# Shaping a minibinder against the flagellar protein FliJ

The surface at issue lay along the helices of FliJ, a flagellar protein from a Methylococcaceae bacterium, where aromatic and aliphatic side chains mingled with polar and charged ones. The binder was a 72-residue miniprotein with three helices.

Target sequence: MANHWSTLKNIRQSSVDAAQAACLAQQKLLADTEASIQSLDGYINDYHSELMNAEQNSARLDVIVRLREFIQQLYDMKKAQRQKSLQLQQEMHQKQQHLNTCLTELKVIEKIEEREQEALQAFRDYQEMRENEETARQVFLTHRDGG

Starting binder: PRPPPSRRRLRAFAPLYRAARRLARRIASGSGSSPRERRRARRYARAFRRLARENPPLASLFIDAAEALERA

The two are predicted to dock like this:
Amino acid sequence: MANHWSTLKNIRQSSVDAAQAACLAQQKLLADTEASIQSLDGYINDYHSELMNAEQNSARLDVIVRLREFIQQLYDMKKAQRQKSLQLQQEMHQKQQHLNTCLTELKVIEKIEEREQEALQAFRDYQEMRENEETARQVFLTHRDGG
Amino acid sequence: PRPPPSRRRLRAFAPLYRAARRLARRIASGSGSSPRERRRARRYARAFRRLARENPPLASLFIDAAEALERA
């Protein structure tokens, strides 16, 4: 049968599970953002090479201008993703702190439950000791009367 | 050599990213949300969702932009 400590422990465990899921979701968001930065670096390098080739081959001015504008957009996108990565890292820290709080609260409930079980067992041991002492006293008194 | 189709579409639509971000900011602030601007925002959002499908490594970037425009 569940007691109120078991019920509280289940509630705290659910909070831990939710906090862990939030951390994992945040980690995926951060990883996706970092992967996009790596892809943007690759695109920037590729299109810088394309721009150099176009300039060396005397491509039309409108082609060169559009290519420069596109490369600038890739840099702007990279800047936005770096800012997002920093925000996600700050949020990850906060979610990790929340998880640690949830784990501490669960441990407190577990420790209270452990202490109550220890106290109950100590009480049972004391009662058993008193019963054994009474039994021994009666046996002793029986032998003394007999003899 | 000719760039692959997904890179050609990126080259054609990614330059709208700066304008789309500005539009999303204006709509979020409430200072210029006309019906014409909201229709343009939805059109940009559909384009960015298409770009996200075609460019998985950049998906988070384009989905974020699309969601910002759709919330307007």

Every structure and binding outcome here came from computation rather than experiment. Each candidate was built from the baseline, the best design up to that point, and compared with it. Swaps always refer to binder residues.

## p.Arg11Leu + p.Asn55Met + p.Leu58Ser + p.Ser60Lys

The first candidate changed helix 1 (Arg11), a loop (Asn55, Leu58) and helix 3 (Ser60). The starting binder had no reliable placement on FliJ, so their contacts were unknown. When these swaps were introduced, the predicted complex was weaker. The placement stayed uncertain, leaving no structural explanation.

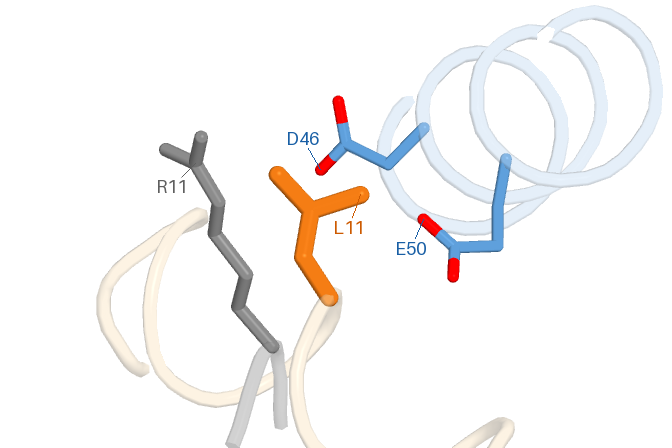
The p.Arg11Leu swap near target Asp46 and Glu50 in superposed designs, with the old side chain gray, the new one orange and target residues blue. Throughout, dashed lines are the polar contacts of just the one model drawn; the description keeps to bonds found in a majority of the models.

## p.Arg7Ile + p.Pro15Leu + p.Tyr17Phe + p.Asp64Glu

Three swaps made helix 1 more hydrophobic, and one lengthened an acid on helix 3, all at positions without known partners. With them included, the binder was expected to underperform the baseline. Again, no dependable pose emerged.

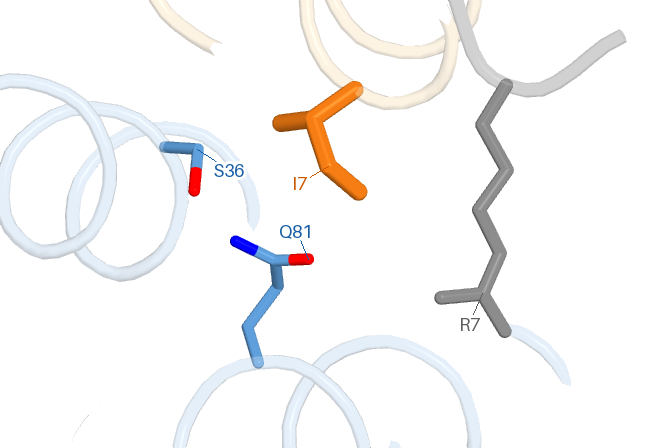
The p.Arg7Ile swap with target Ser36 and Gln81, designs superposed.

## p.Arg2Pro + p.Arg11Met + p.Ala68Glu + p.Leu69Ala

This set removed arginines from the opening loop and helix 1 and altered the end of helix 3, none with established contacts. The substitutions reduced predicted affinity. With the pose still unresolved, no single swap could be blamed.

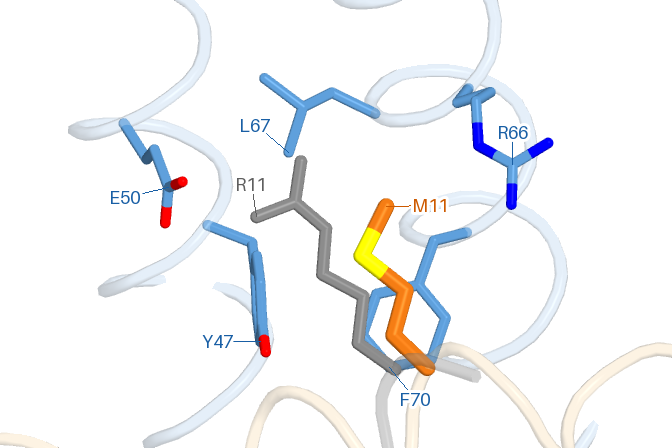
The p.Arg11Met swap with target Tyr47, Glu50, Arg66, Leu67 and Phe70.

## p.Arg18Glu + p.Phe62Glu

Glutamates replaced an arginine on helix 1 and a phenylalanine on helix 3, neither with a known partner. When they were introduced, the modelled complex was weaker and still lacked a settled arrangement. Putting charge in place of an aromatic ring may have been costly, but that swap was not tested alone.

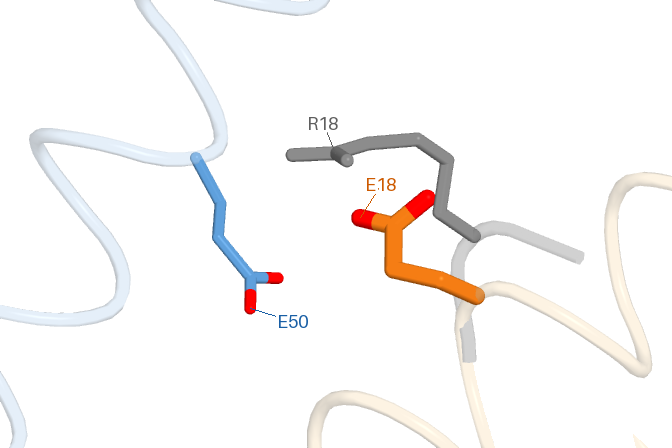
The p.Arg18Glu swap near target Glu50, designs superposed.

## p.Pro15Arg

Pro15 sat within helix 1, its contacts undefined. With arginine there, the binder was predicted to outbind the baseline, and this candidate took its place.

A credible pose appeared, with helix 1 against target Tyr43, Tyr47, Phe70 and Met77, yet Arg15 made no consistent contact. Proline lacks the backbone NH needed for helical hydrogen bonding, so its removal probably steadied the helix. Leucine here had not rescued an earlier candidate, though three other swaps had accompanied it.

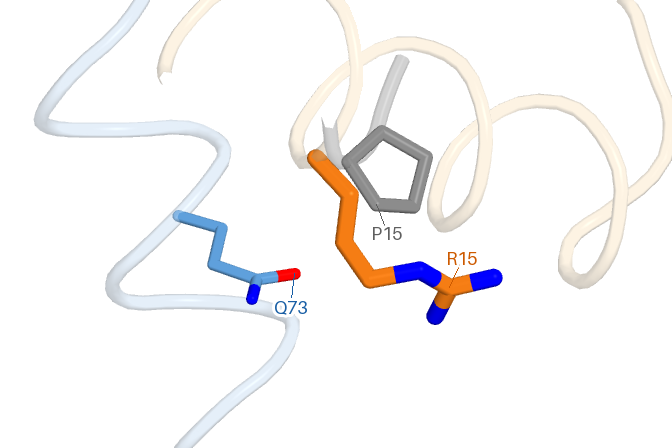
The p.Pro15Arg swap near target Gln73, designs superposed.

## p.Pro4Thr + p.Arg7Ile + p.Leu10Ala + p.Tyr17Asn

Binder Pro4, in the opening loop, grazed target Tyr43. On helix 1, Arg7 lay against target Tyr47 and Phe70 and formed a salt bridge with Glu50, Leu10 contacted Tyr43 and Phe70, and Tyr17 covered Met77 and Ala80.

The substitutions sharply reduced predicted affinity, and the pose became unreliable. Losing a charge pair and much nonpolar surface together probably left helix 1 little to hold.

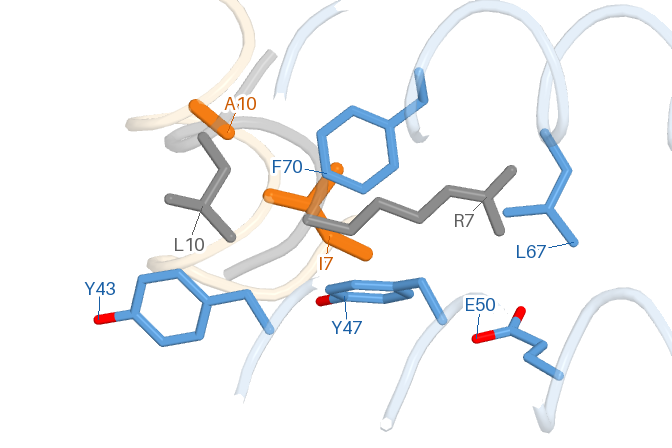
The p.Arg7Ile and p.Leu10Ala swaps with target Tyr43, Tyr47, Glu50, Leu67 and Phe70, designs superposed.

## p.Tyr17Arg + p.Ala41Asn + p.Ser60Pro + p.Asp64Ser

Binder Tyr17 rested on target Met77 and Ala80, while Ala41 on helix 2 had no lasting contact. On helix 3, Ser60 touched target Asp32 and Thr33 and hydrogen-bonded to Thr33 and Gln81, and Asp64 paired with Lys84.

When these swaps were introduced, the computed complex was far weaker, with no trustworthy pose. Plausible causes included the missing ring, the broken charge pair and a proline in helix 3.

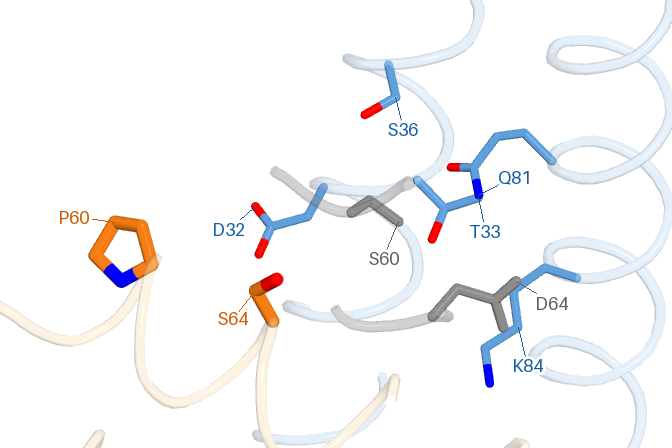
The p.Ser60Pro and p.Asp64Ser swaps with target Asp32, Thr33, Ser36, Gln81 and Lys84, designs superposed.

## p.Tyr17Trp + p.Ser60Ala

This candidate enlarged the ring over target Met77 and Ala80 and removed the hydroxyl that bonded to Thr33 and Gln81. With both swaps included, the binder was expected to outbind the baseline by a wide margin, and both were kept.

Trp17 also reached target Asp76, Ala60 touched only Asp32, and binder Asp64 gained a hydrogen bond to Gln81. Binder Pro57 lost its backbone bond to target Ser36, and binder Glu67 its salt bridge to Lys84. The broader ring may have buried more surface, although the swaps shared this result.

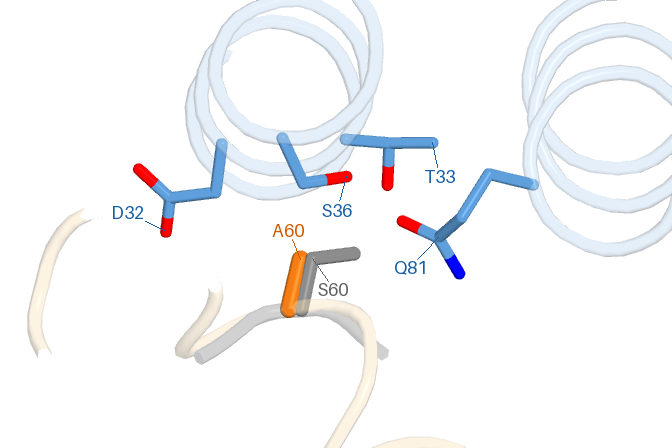
The p.Ser60Ala swap with target Asp32, Thr33, Ser36 and Gln81.

## p.Ala60Ser

Binder Ala60, resting on target Asp32, was returned to serine. The substitution lowered predicted affinity, even though it restored hydrogen bonds to target Thr33 and Gln81 and the salt bridge from binder Asp64 to Lys84.

Alanine thus mattered in its own right. It favors helices and has no hydroxyl to strip of water, advantages that may have outweighed the extra bonds.

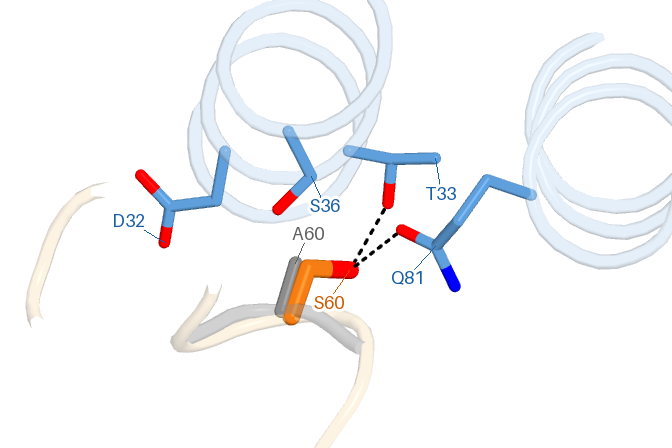
The p.Ala60Ser swap with target Asp32, Thr33, Ser36 and Gln81.

## p.Ala60Val

The same alanine against target Asp32 became valine. When this swap was introduced, the modelled complex was much weaker.

Val60 added contact with target Thr33, but hydrogen bonds disappeared between binder Asp64 and target Gln81, and between the Pro57 backbone and target Ser39. The branched side chain probably crowded a tight spot and displaced its neighbors.

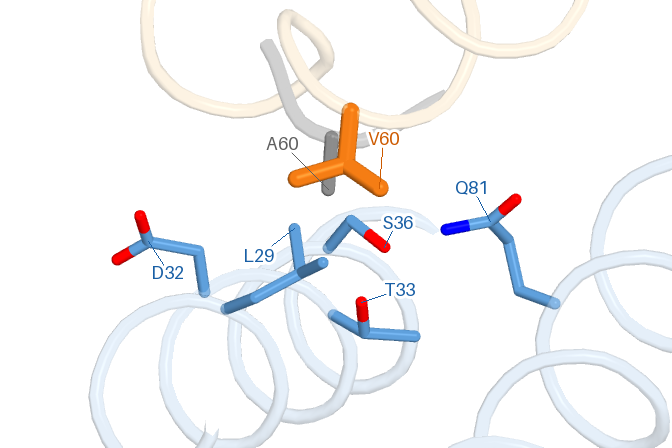
The p.Ala60Val swap with target Leu29, Asp32, Thr33, Ser36 and Gln81.

## p.Arg11Met + p.Leu61Val + p.Asp64Asn + p.Ala72Val

Binder Arg11 leaned on target Phe70, Leu61 touched Met77 and Gln81, and Asp64 bonded to Gln81 while lying against Lys84. The terminal Ala72 had no steady partner. With these swaps included, the binder was predicted to outbind the baseline, and all four were carried forward.

Met11 kept Phe70, Val61 kept only Gln81, and Asn64 preserved the aspartate's contacts. Binder Ala14 gained target Phe70, Arg18 gained Gln73, and Glu67 regained Lys84. Uncharged methionine may have suited the aromatic patch, but its contribution was not isolated.

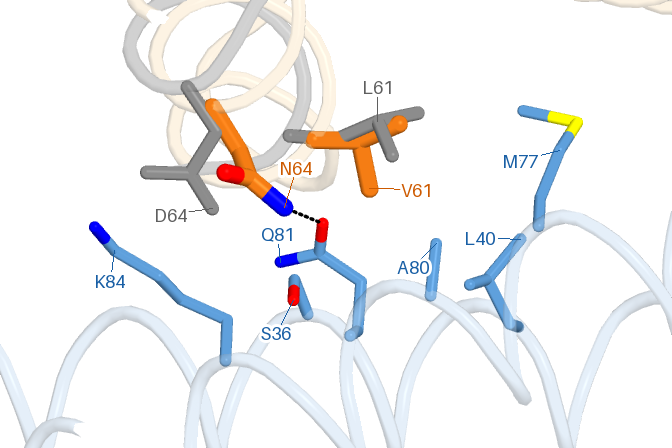
The p.Leu61Val and p.Asp64Asn swaps with target Ser36, Leu40, Met77, Ala80, Gln81 and Lys84.

## p.Arg40Leu

Binder Arg40, on helix 2, had no persistent contact with FliJ. The substitution reduced predicted affinity. Leucine made no steady contact either, so the interface did not explain the loss.

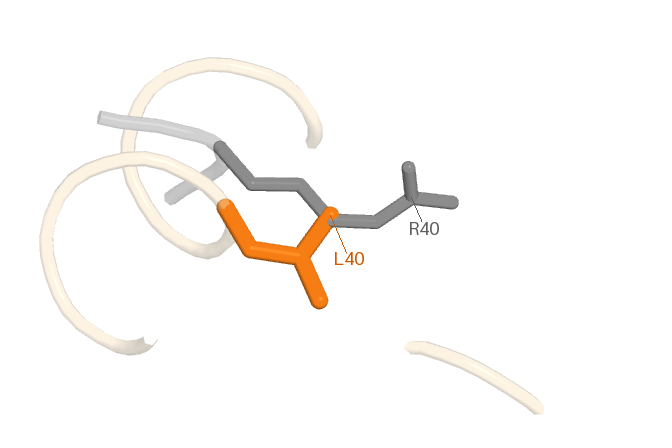
The p.Arg40Leu swap, with no target residue near enough to draw.

## p.Arg7Lys + p.Arg18Ser + p.Ala24Val + p.Leu51Tyr

Binder Arg7 lay against target Tyr47, shared a backbone hydrogen bond with it and paired with Glu50. Arg18 touched Gln73 and paired with Asp76. Ala24 (helix 1) and Leu51 (helix 2) had no regular partners. When these swaps were introduced, the predicted complex was tighter, and it became the baseline.

Lys7 retained the Tyr47 packing and Glu50 salt bridge, while Ser18 merely brushed Gln73. Binder Leu58 gained target Ser39, and Val61 gained Leu40 and Met77. Contacts lapsed from binder Pro5 to target Tyr43, Leu10 to Leu74, and Glu67 to Lys84. The binder may have settled into a better fit, though no one swap could be credited.

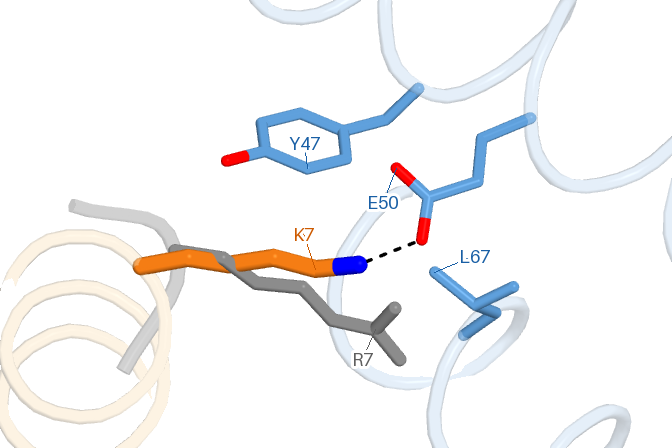
The p.Arg7Lys swap with target Tyr47, Glu50 and Leu67.

## p.Met11Arg + p.Arg21Gln + p.Pro57Phe + p.Leu58Met

On helix 1, Met11 contacted target Arg66 and Phe70, and Arg21 skimmed Ala80 and Gln83. In the loop, Pro57 made a backbone bond to target Ser39, and Leu58 nestled against Ser39, Leu40 and Tyr43.

With these swaps included, the binder was expected to fall far below the baseline, and its placement became uncertain. Arg11 had supported a pose before, so the reshaped loop was a reasonable suspect.

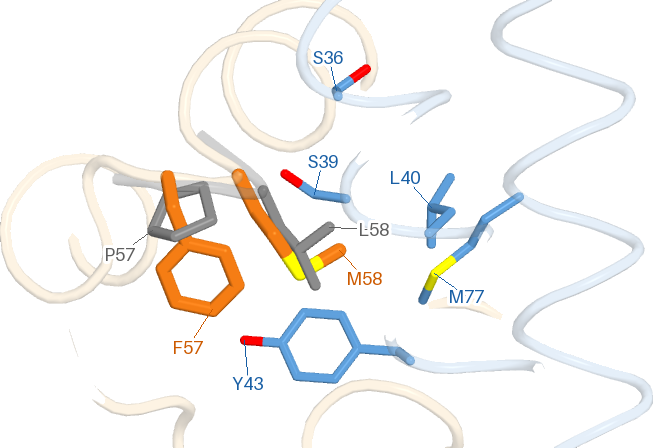
The p.Leu58Met and p.Pro57Phe swaps with target Ser36, Ser39, Leu40, Tyr43 and Met77, designs superposed.

## p.Met11Trp + p.Val61Leu

Both swaps added bulk, one at Met11 against target Arg66 and Phe70, the other at Val61 against Leu40, Met77 and Gln81. Together they reduced predicted affinity.

Trp11 reached target Leu67 as well, but Leu61 lost Leu40, and binder Leu58 lost Ser39. Either larger side chain may have kept the loop from seating closely.

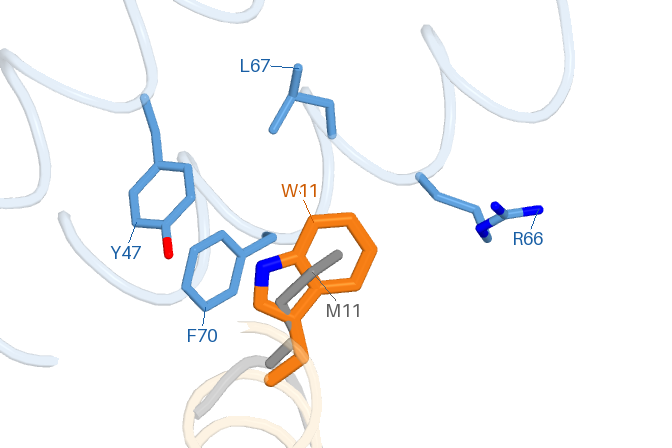
The p.Met11Trp swap with target Tyr47, Arg66, Leu67 and Phe70.

## p.Lys7Met + p.Leu10His + p.Met11Phe + p.Val61Ser

Binder Lys7 engaged target Tyr47 and Glu50, Leu10 touched Tyr43 and Phe70, Met11 touched Arg66 and Phe70, and Val61 met Leu40, Met77 and Gln81. When these swaps were introduced, the computed complex was far weaker and had no dependable pose. Removing the charge while making two packing residues polar probably undermined both contacting helices.

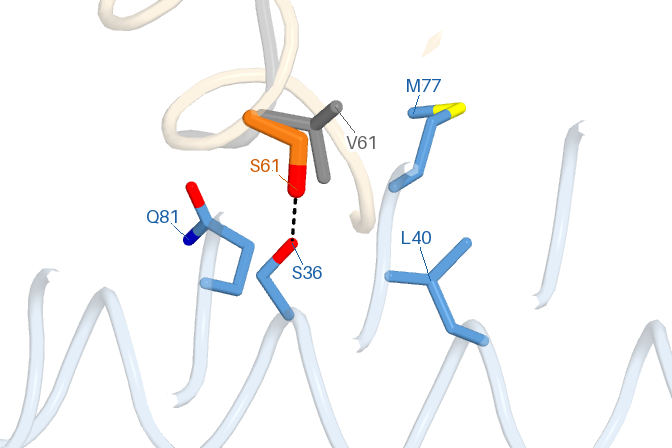
The p.Val61Ser swap with target Ser36, Leu40, Met77 and Gln81.

## The resulting design

The best design carried p.Arg7Lys + p.Arg11Met + p.Pro15Arg + p.Tyr17Trp + p.Arg18Ser + p.Ala24Val + p.Leu51Tyr + p.Ser60Ala + p.Leu61Val + p.Asp64Asn + p.Ala72Val. It was predicted to bind far better than the start, through a confidently modelled interface.

Final binder: PRPPPSKRRLMAFARLWSAARRLVRRIASGSGSSPRERRRARRYARAFRRYARENPPLAAVFINAAEALERV

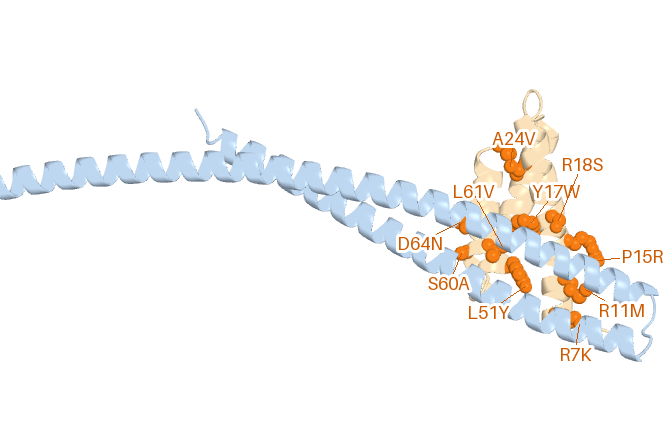
The whole final complex, with the target pale blue, the binder pale orange and side chains that differ from the start as orange spheres.

## What FliJ asked of a binder

Along helix 1, the predictions favored a positive residue at binder position 7 facing target Glu50, nonpolar Leu10, Met11 and Ala14 around target Phe70, and a broad aromatic at 17 over Met77 and Ala80. Arg15 probably served the helix more than the interface, since it sat near the like charge of target Arg66.

In the loop and helix 3, the best model placed Pro57 and Leu58 at target Ser39, alanine at 60 against Asp32, Val61 and Phe62 on Met77, and a hydrogen-bonding residue at 64 toward Gln81. Much of this pattern rested on grouped swaps, with the preference at 60 tested most directly.

The predictions argued against proline at 15, serine or especially valine at 60, and leucine at 40. More tentatively, they disfavored losing the charge at 7, polar replacements at 10, 17 or 61, reshaping the loop, and enlarging 11 and 61 together.